# Side-chain swaps in a nanobody against the arginine repressor

A lone tryptophan sits on a helix near the end of our target, the arginine repressor of Bifidobacterium longum. Its broad ring offers a nonpolar surface among polar and charged neighbours.

Target sequence: MSETGPSLQRPATRAARLSAIEQALATHIITSQSQLSKILIDEGIAVTQATLSRDLDEMHAVKTRLKDGTVAYAVGRSVVASEGEDVGERGEAQMSRVLNGLVTSVAAAGNLVVVHTPSGAAQYVASVIDKQPIEGVLGTIAGDDTVMVICTNDDTAVSRSDWLLSLASK

Starting nanobody: EVQLVESGGGLVQPGGSLRLSCAASGFTLSYHTTSWVRQAPGKGLEWIGRIDFNGNTDYNPSLQSLVTISRDNSKNTLYLQMNSLRAEDTATYYCARYSPFQGPLDYWGQGTTVTVSS

Predicted starting complex, target first:
């Protein structure tokens, strides 16, 4: 079995844990604390149910009804819930709209994806890519018209280059 | 439209083997991590394993010796090979796609039923 490439390491702190919870709620439809706990364990964060319950309470997480009738946890603006919005779909569709309007070329180089934009747009495009963690992407660096997307390995960069181009081409 | 369609289920005798297929359309299978999940009659969902976008596999430890997940990118098709089947492997078998944002399984197939009986 080949080793996975490098991954971001999280310190065992409350700040890192709350960040991971917020990220999980933004990127998953989570209907129970058990489900959330499993996701966090898969990311290397072990928490008790008591700790998780307290964290969710401190974050003002509530259960809200989604368009398909599913009741899921939400925090912040998503609590005011536009009922009928699919949270998972919003991320990819939003990224595609931004990439379609601003990406001029995409290429893989080693473990990097190089994304070109119009002058002055790179930081915005990079921020959209960073907003929801993409599997296989560690992060981005932006210049003025160029975004460097840092991937876990070379094969990942090829795959993510092709995927980002497909989103920009929609 | 994103679709996943499983096939290859049916009646098989105990000790037999079976290979299930999952044809993906509306997305490129090799850009995503995908999974097989099963549900025995009257039971909850049981995760079988996954194959990530780089081709690395990860399995439910209790099933690891009995199953193999593979992918044919030229056919955009995911496979589940099952060996040494037992009555307890009787279930509806689903393929599903993980969100590219490290999210839950966001698209599921309709499932294919495997019955292990003599």
């Amino acid at each position: 079995m080949s080793e996975t490439g490098p991954s971001l390491q999280r310190p065992a702190t409350r700040a890192a844990r709350l960040s991971a919870i917020e990220q999980a709620l933004a990127t998953h439809i989570i209907t129970s604390q058990s489900q959330l706990s499993k996701i966090l364990i898969d990311e290397g964060i072990a928490v008790t149910q008591a700790t998780l319950s307290r964290d969710l309470d401190e974050m003002h997480a509530v259960k809200t009804r989604l368009k398909d009738g599913t009741v899921a946890y939400a925090v912040g603006r998503s609590v005011v819930a536009s009922e009928g919005e699919d949270v998972g779909e919003r991320g990819e569709a939003q990224m595609s709209r931004v990439l379609n309007g601003l990406v001029t070329s995409v290429a893989a180089a080693g473990n990097l994806v190089v994304v070109h934009t119009p002058s002055g747009a790179a930081q915005y495009v990079a921020s959209v890519i960073d907003k929801q963690p993409i599997e296989g992407v560690l992060g981005t660096i932006a210049g003025d018209d160029t975004v460097m997307v840092i991937c876990t390995n070379d094969d990942t960069a090829v795959s993510r280059s092709d995927w980002l181009l497909s989103l920009a081409s929609k | 439209e994103v679709q996943l369609v499983e096939s290859g289920g049916g009646l098989v005798q105990p000790g037999g083997s079976l290979r299930l297929s999952c044809a993906a359309s509306g997305f490129t299978l090799s850009y995503h991590t995908t999974s097989w999940v099963r549900q025995a009659p009257g039971k909850g969902l049981e995760w079988i394993g996954r194959i990530d976008f780089n081709g690395n596999t990860d399995y439910n430890p209790s099933l690891q010796s009995l199953v193999t997940i593979s992918r044919d990118n030229s056919k955009n098709t995911l496979y589940l090979q099952m060996n040494s089947l037992r009555a307890e492997d009787t279930a509806t078998y689903y393929c599903a796609r993980y969100s590219p944002f490290q999210g839950p399984l966001d698209y599921w197939g309709q499932g294919t039923t495997v019955t292990v009986s003599s």

Residues are numbered sequentially along each chain, without an antibody numbering scheme. All structures and outcomes here are computed predictions, untested by experiment. The starting nanobody has no reliable placement on the target, and it stands as the best design so far until a variant beats it.

## F53W/P100K/P104T

Problem: Does F53W/P100K/P104T compromise recognition of the target?

Solution: Yes, predicted recognition suffers. The swaps enlarge a ring in the binder's CDR2 loop and replace two rigid CDR3 prolines with polar residues. Neither design docks convincingly, so contacts cannot explain the loss.

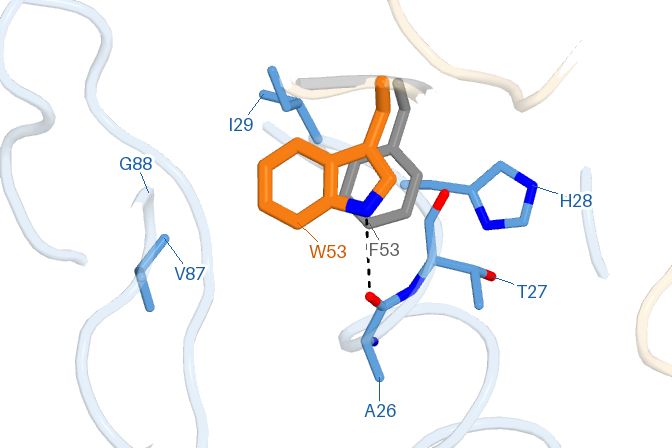
F53W near target Thr27, His28 and Ile29, with the old binder laid onto the new pose, the old side chain gray, the new one orange and target residues blue. These views use one predicted model apiece and draw its polar contacts as dashes; the text counts only contacts that most of the models share.

## Y31F/Q102N/P104E

Problem: Is the Y31F/Q102N/P104E variant predicted to bind more strongly?

Solution: No, it appears comparable in the model. CDR1 loses a hydroxyl, while CDR3 gets a shorter amide and an acid. The placement stays uncertain, and the swaps are dropped.

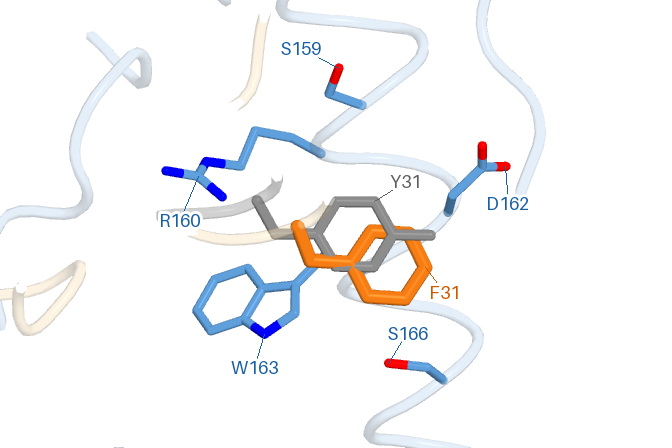
Y31F beside target Arg160, Asp162, Trp163 and Ser166.

## F101K/Q102N/P104H

Problem: Say we engineer F101K/Q102N/P104H into the binder. Gain, loss, or no real change?

Solution: A predicted loss. Trading a CDR3 phenyl ring for charged lysine may remove useful nonpolar surface, but with three swaps and no settled pose, the cause stays open.

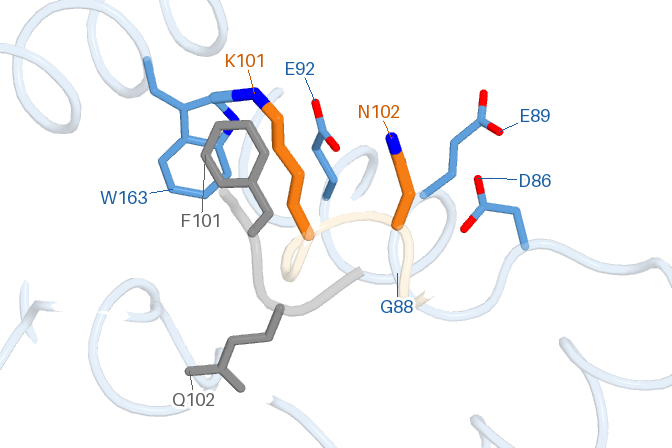
F101K and Q102N overlaid on the new pose, near target Asp86, Glu89, Glu92 and Trp163.

## N54S/N56L/P104N

Problem: In which direction does N54S/N56L/P104N push binding?

Solution: Downward, by prediction. Two CDR2 amides become a small alcohol and a hydrocarbon, and CDR3 loses a proline. There are no dependable contacts to show why this hurts.

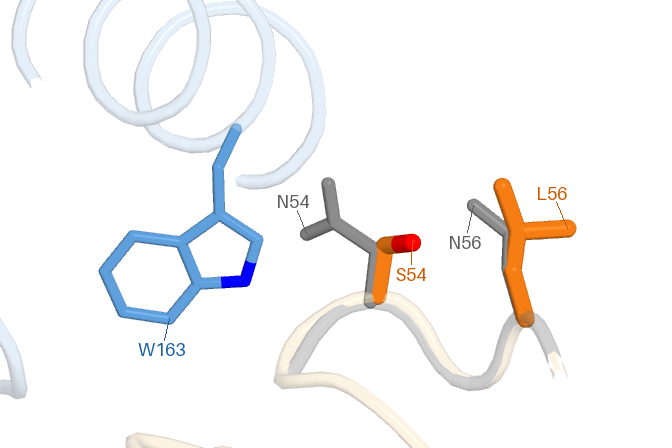
N54S and N56L overlaid on the new pose, with target Trp163.

## Q102L

Problem: What is the expected affinity change for Q102L?

Solution: None to speak of is predicted. A pose does emerge, in which the binder's nonpolar Leu102 rests against target Pro133, Ile134 and Glu135 and makes a backbone hydrogen bond to target Arg77. These CDR3 contacts bring no overall advantage, so the starting design stays.

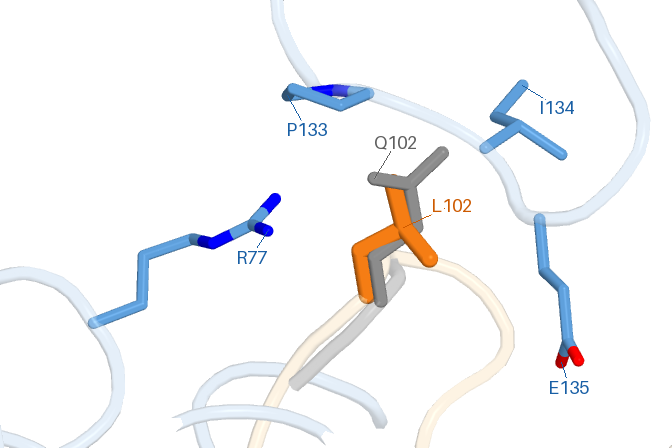
Q102L overlaid on the new pose, with target Arg77, Pro133, Ile134 and Glu135.

## N54Y

Problem: Does N54Y compromise recognition of the target?

Solution: Yes, modelled recognition is poorer. A bulky phenol replaces a small CDR2 amide, but the binder's position is too uncertain to tell whether size is the trouble.

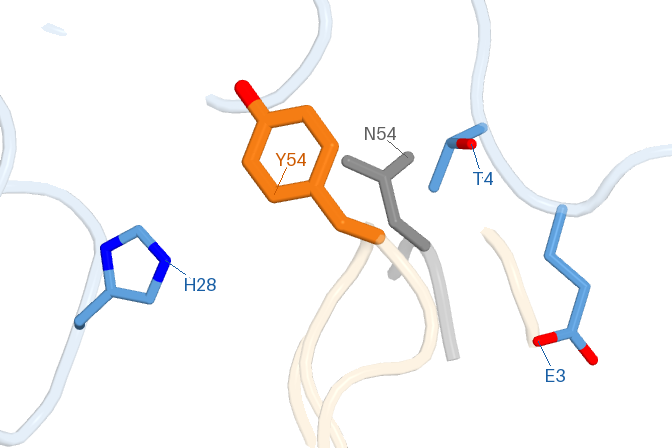
N54Y overlaid on the new pose, near target Glu3, Thr4 and His28.

## F101L

Problem: Is the F101L variant predicted to bind more strongly?

Solution: No, it is predicted to bind more weakly. No trustworthy pose shows why. Leucine keeps this CDR3 position nonpolar, so the loss suggests that the ring's size or flatness matters.

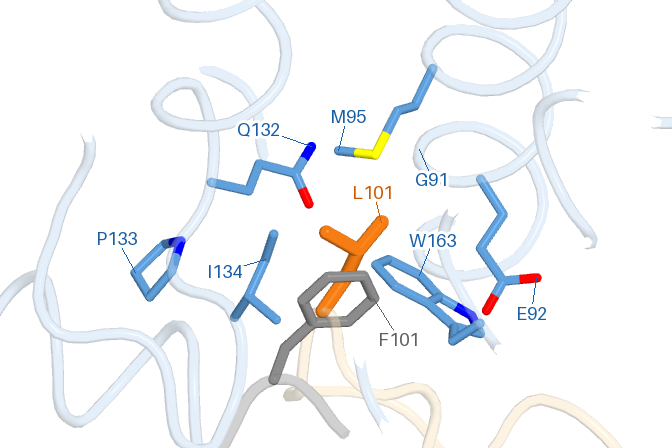
F101L among target Gly91, Glu92, Met95, Ile134 and Trp163.

## G103Y

Problem: Say we build G103Y into the binder. Gain, loss, or no real change?

Solution: No real change is computed. A large ring replaces a flexible CDR3 glycine, and the binder still finds no definite seat. The starting sequence remains the best design so far.

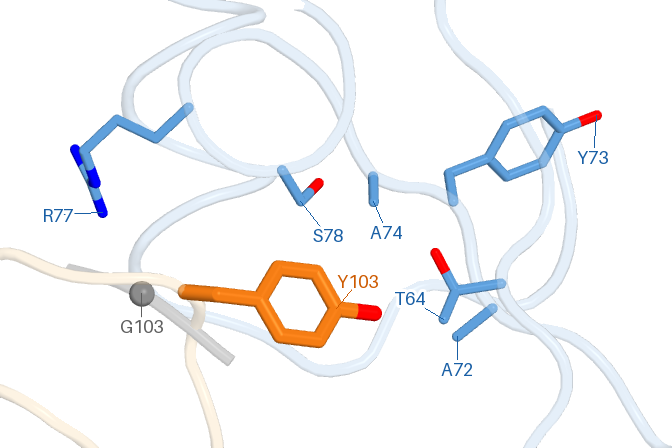
G103Y overlaid on the new pose, near target Tyr73, Ala74 and Arg77.

## Y31F/P100V/L105I

Problem: In which direction does Y31F/P100V/L105I push binding?

Solution: Sharply upward in the prediction, making this the best design so far. The previously unsettled binder now has a defined pose. In CDR1, its Phe31 lies against target Asp162 and Trp163, with a backbone hydrogen bond to Arg160. In CDR3, Val100 also meets Trp163 and pairs its backbone with that of target Glu135, while binder Ile105 makes no lasting contact.

Covering the tryptophan with nonpolar groups plausibly helps, and valine has a backbone NH that proline lacks. Still, no swap can take sole credit: Y31F also appears in an earlier neutral variant, and P100K removes the same proline in a losing one. All three swaps carry forward.

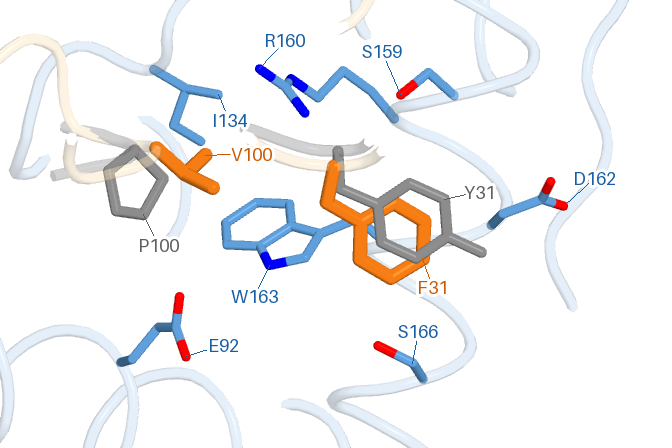
Y31F and P100V with target Ile134, Arg160, Asp162 and Trp163.

## D52K/N54E

Problem: What is the expected affinity change for D52K/N54E?

Solution: A predicted increase, and both CDR2 swaps are kept. Binder Asp52 has no stable contact, whereas Lys52 grazes target Glu135. Binder Glu54 stays against target Asp155 but gives up Asn54's hydrogen bond to Thr156.

Turning a negative charge positive near Glu135 may suit this acidic surface. Yet Glu54 puts an acid beside an acid, so the contacts explain the gain only in part.

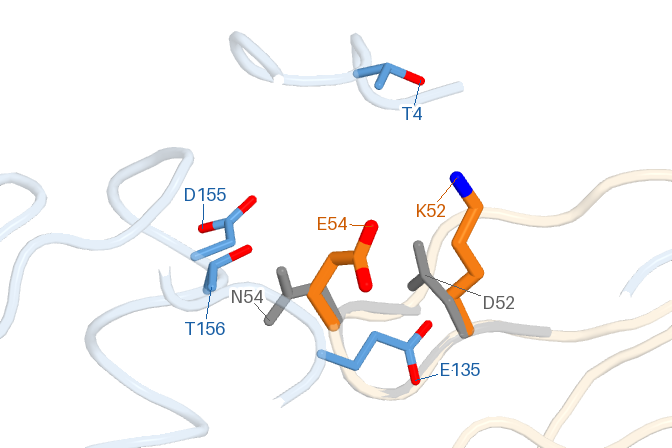
D52K and N54E overlaid on the new pose, with target Glu135, Asp155 and Thr156.

## E54D/P104V

Problem: Does E54D/P104V compromise recognition of the target?

Solution: Yes, severely in the model, and both swaps are discarded. The binder's shorter Asp54 loses the contact with target Asp155. Its Val104 just brushes target Ser82, where proline has no steady partner.

The pose also shifts: binder Phe53 leaves target Gly136 and Ser159, and binder Glu1 approaches the like-charged target Glu89. Lost reach in CDR2, lost stiffness in CDR3, or both could be responsible.

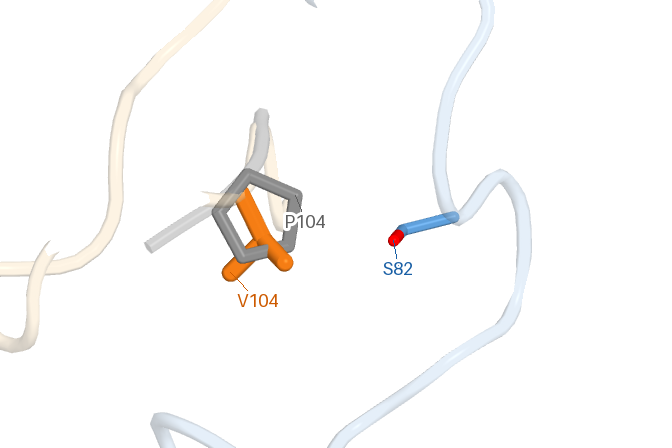
P104V overlaid on the new pose, beside target Ser82.

## Q102L/P104A

Problem: Is the Q102L/P104A variant predicted to bind more strongly?

Solution: No, predicted binding is comparable, and neither swap is kept. Binder Gln102 lies along target Pro133, Ile134 and Glu135, hydrogen bonding to the Ile134 backbone. Leu102 gives up Ile134, reaches target Thr27 and bonds backbone to backbone with Pro133.

Binder Ala104 adds a main-chain hydrogen bond with target Ala26, but binder Tyr98 loses its packing there. The gains and losses seem to cancel.

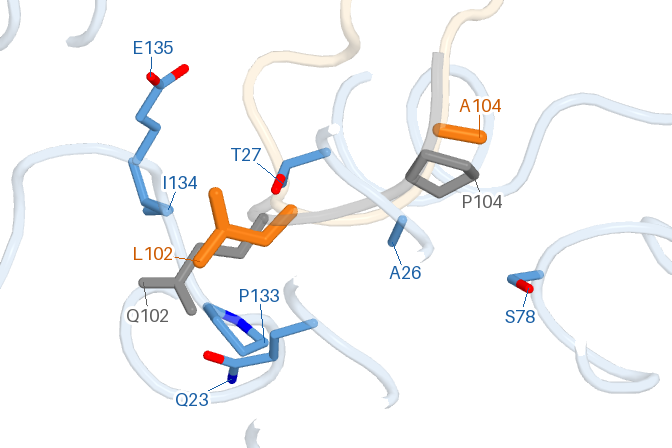
Q102L and P104A with target Ala26, Thr27, Pro133 and Glu135.

## Q102I

Problem: Say we engineer Q102I into the binder. Gain, loss, or no real change?

Solution: A predicted gain, so Ile102 joins the best design so far. It retains glutamine's packing against target Pro133, Ile134 and Glu135 and adds target Gln23. A backbone pairing with Pro133 replaces the hydrogen bond to Ile134.

Leucine can make that pairing too, without a gain. The likelier advantage is isoleucine's shape, branched close to the backbone, which may let it touch Gln23 and Ile134 at once.

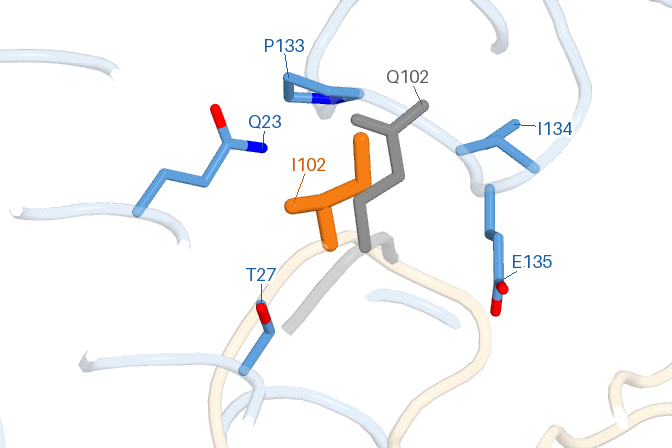
Q102I with target Gln23, Pro133, Ile134 and Glu135.

## F101M/D106Q

Problem: In which direction does F101M/D106Q push binding?

Solution: Steeply downward in the prediction, so the variant is set aside. Binder Phe101 nestles among target Gly88, Gly91, Glu92, Met95, Gln132, Ile134 and Trp163, and Met101 loses Gly88 and Ile134. Binder Asp106 sits near the like-charged target Asp86, whereas Gln106 hydrogen bonds to it.

The second swap looks helpful, so suspicion falls on flexible methionine filling the pocket less well than a ring. That agrees with F101L, although this variant cannot separate its two swaps.

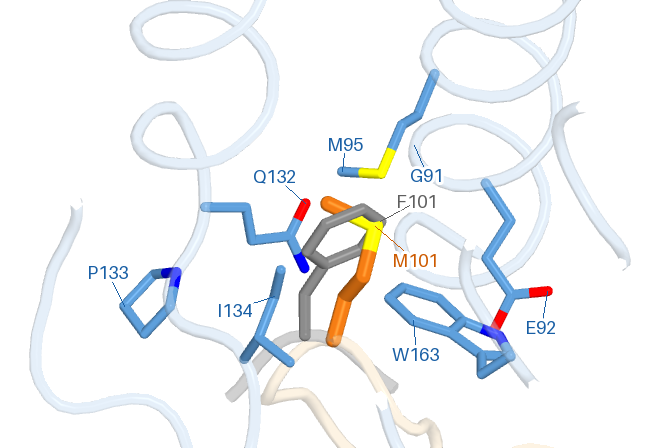
F101M among target Gly91, Met95, Gln132, Ile134 and Trp163.

## E54N/I102L

Problem: What is the expected affinity change for E54N/I102L?

Solution: A large predicted decrease, and neither swap is retained. Binder Asn54 regains its hydrogen bond to target Thr156 but lacks Glu54's contact with Asp155. Binder Leu102 keeps the backbone pairing with target Pro133 while losing Gln23 and Ile134. Packing may matter more here than an added hydrogen bond, though either swap could drive the loss.

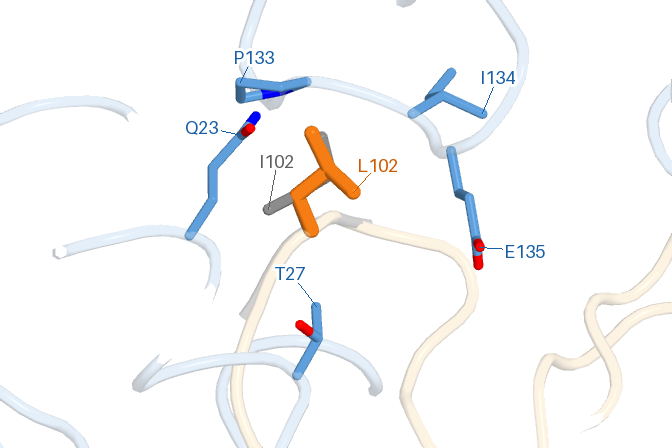
I102L with target Gln23, Pro133, Ile134 and Glu135.

## G103T

Problem: Does G103T compromise recognition of the target?

Solution: Yes, predicted recognition declines, so glycine stays. Binder Gly103 only skims target Ala26 and Thr27, and threonine adds a glancing touch on Arg77. Next door, binder Ile102 loses its backbone bond to target Pro133, and new salt bridges from binder Arg50 and Lys52 to target Glu3 do not rescue the variant.

Threonine may distort the docked loop. Bulk alone is a doubtful explanation, since G103Y is neutral in the unsettled starting design.

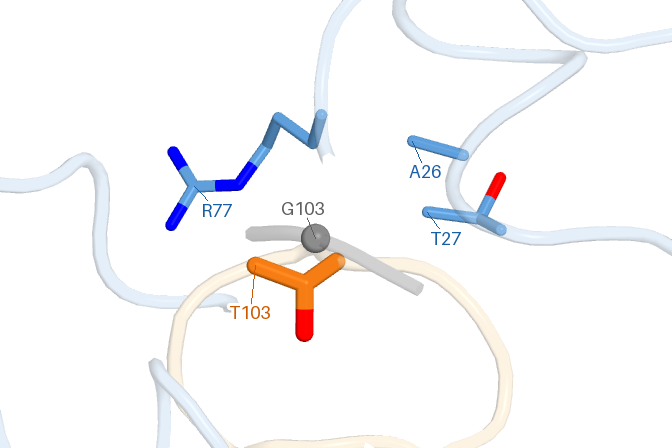
G103T beside target Ala26, Thr27 and Arg77.

## The resulting design

The best design overall is the Q102I variant, which carries Y31F/D52K/N54E/P100V/Q102I/L105I. It is predicted to bind far better than the start, with moderate confidence in the modelled interface.

Final nanobody: EVQLVESGGGLVQPGGSLRLSCAASGFTLSFHTTSWVRQAPGKGLEWIGRIKFEGNTDYNPSLQSLVTISRDNSKNTLYLQMNSLRAEDTATYYCARYSVFIGPIDYWGQGTTVTVSS

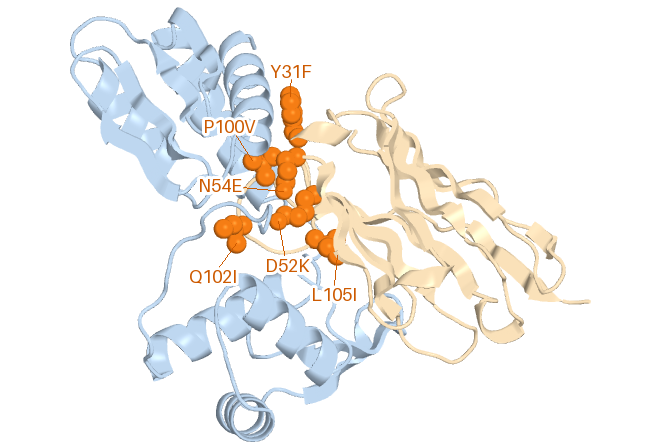
The final complex, with the target pale blue, the binder pale orange and side chains that differ from the start as orange spheres.

## What this target wants from a binder

The predictions favor nonpolar side chains around target Trp163, supplied by binder Phe31, Val100 and Phe101. The case for a ring is clearest at 101, where every variant that replaces it fares worse.

Along the target loop from Pro133 to Glu135, they favor backbone hydrogen bonds from binder positions 100 and 102, with isoleucine at 102 ahead of leucine or glutamine. In CDR2, Lys52 and Glu54 are favored as a pair, flanking Phe53 as it spans that loop and the helix bearing target Thr156 and Arg160.

Other modelled contacts complete the interface, though their worth is not isolated. Binder Leu45, Ile105 and Trp108 gather on target Ile29, and binder Tyr107 hydrogen bonds to target Asp86 and Glu89.

The predictions argue against losing the ring at 101, placing threonine at 103 and, less certainly, shortening Glu54. They also caution against buying a new hydrogen bond or salt bridge at the cost of the central packing and backbone pairing.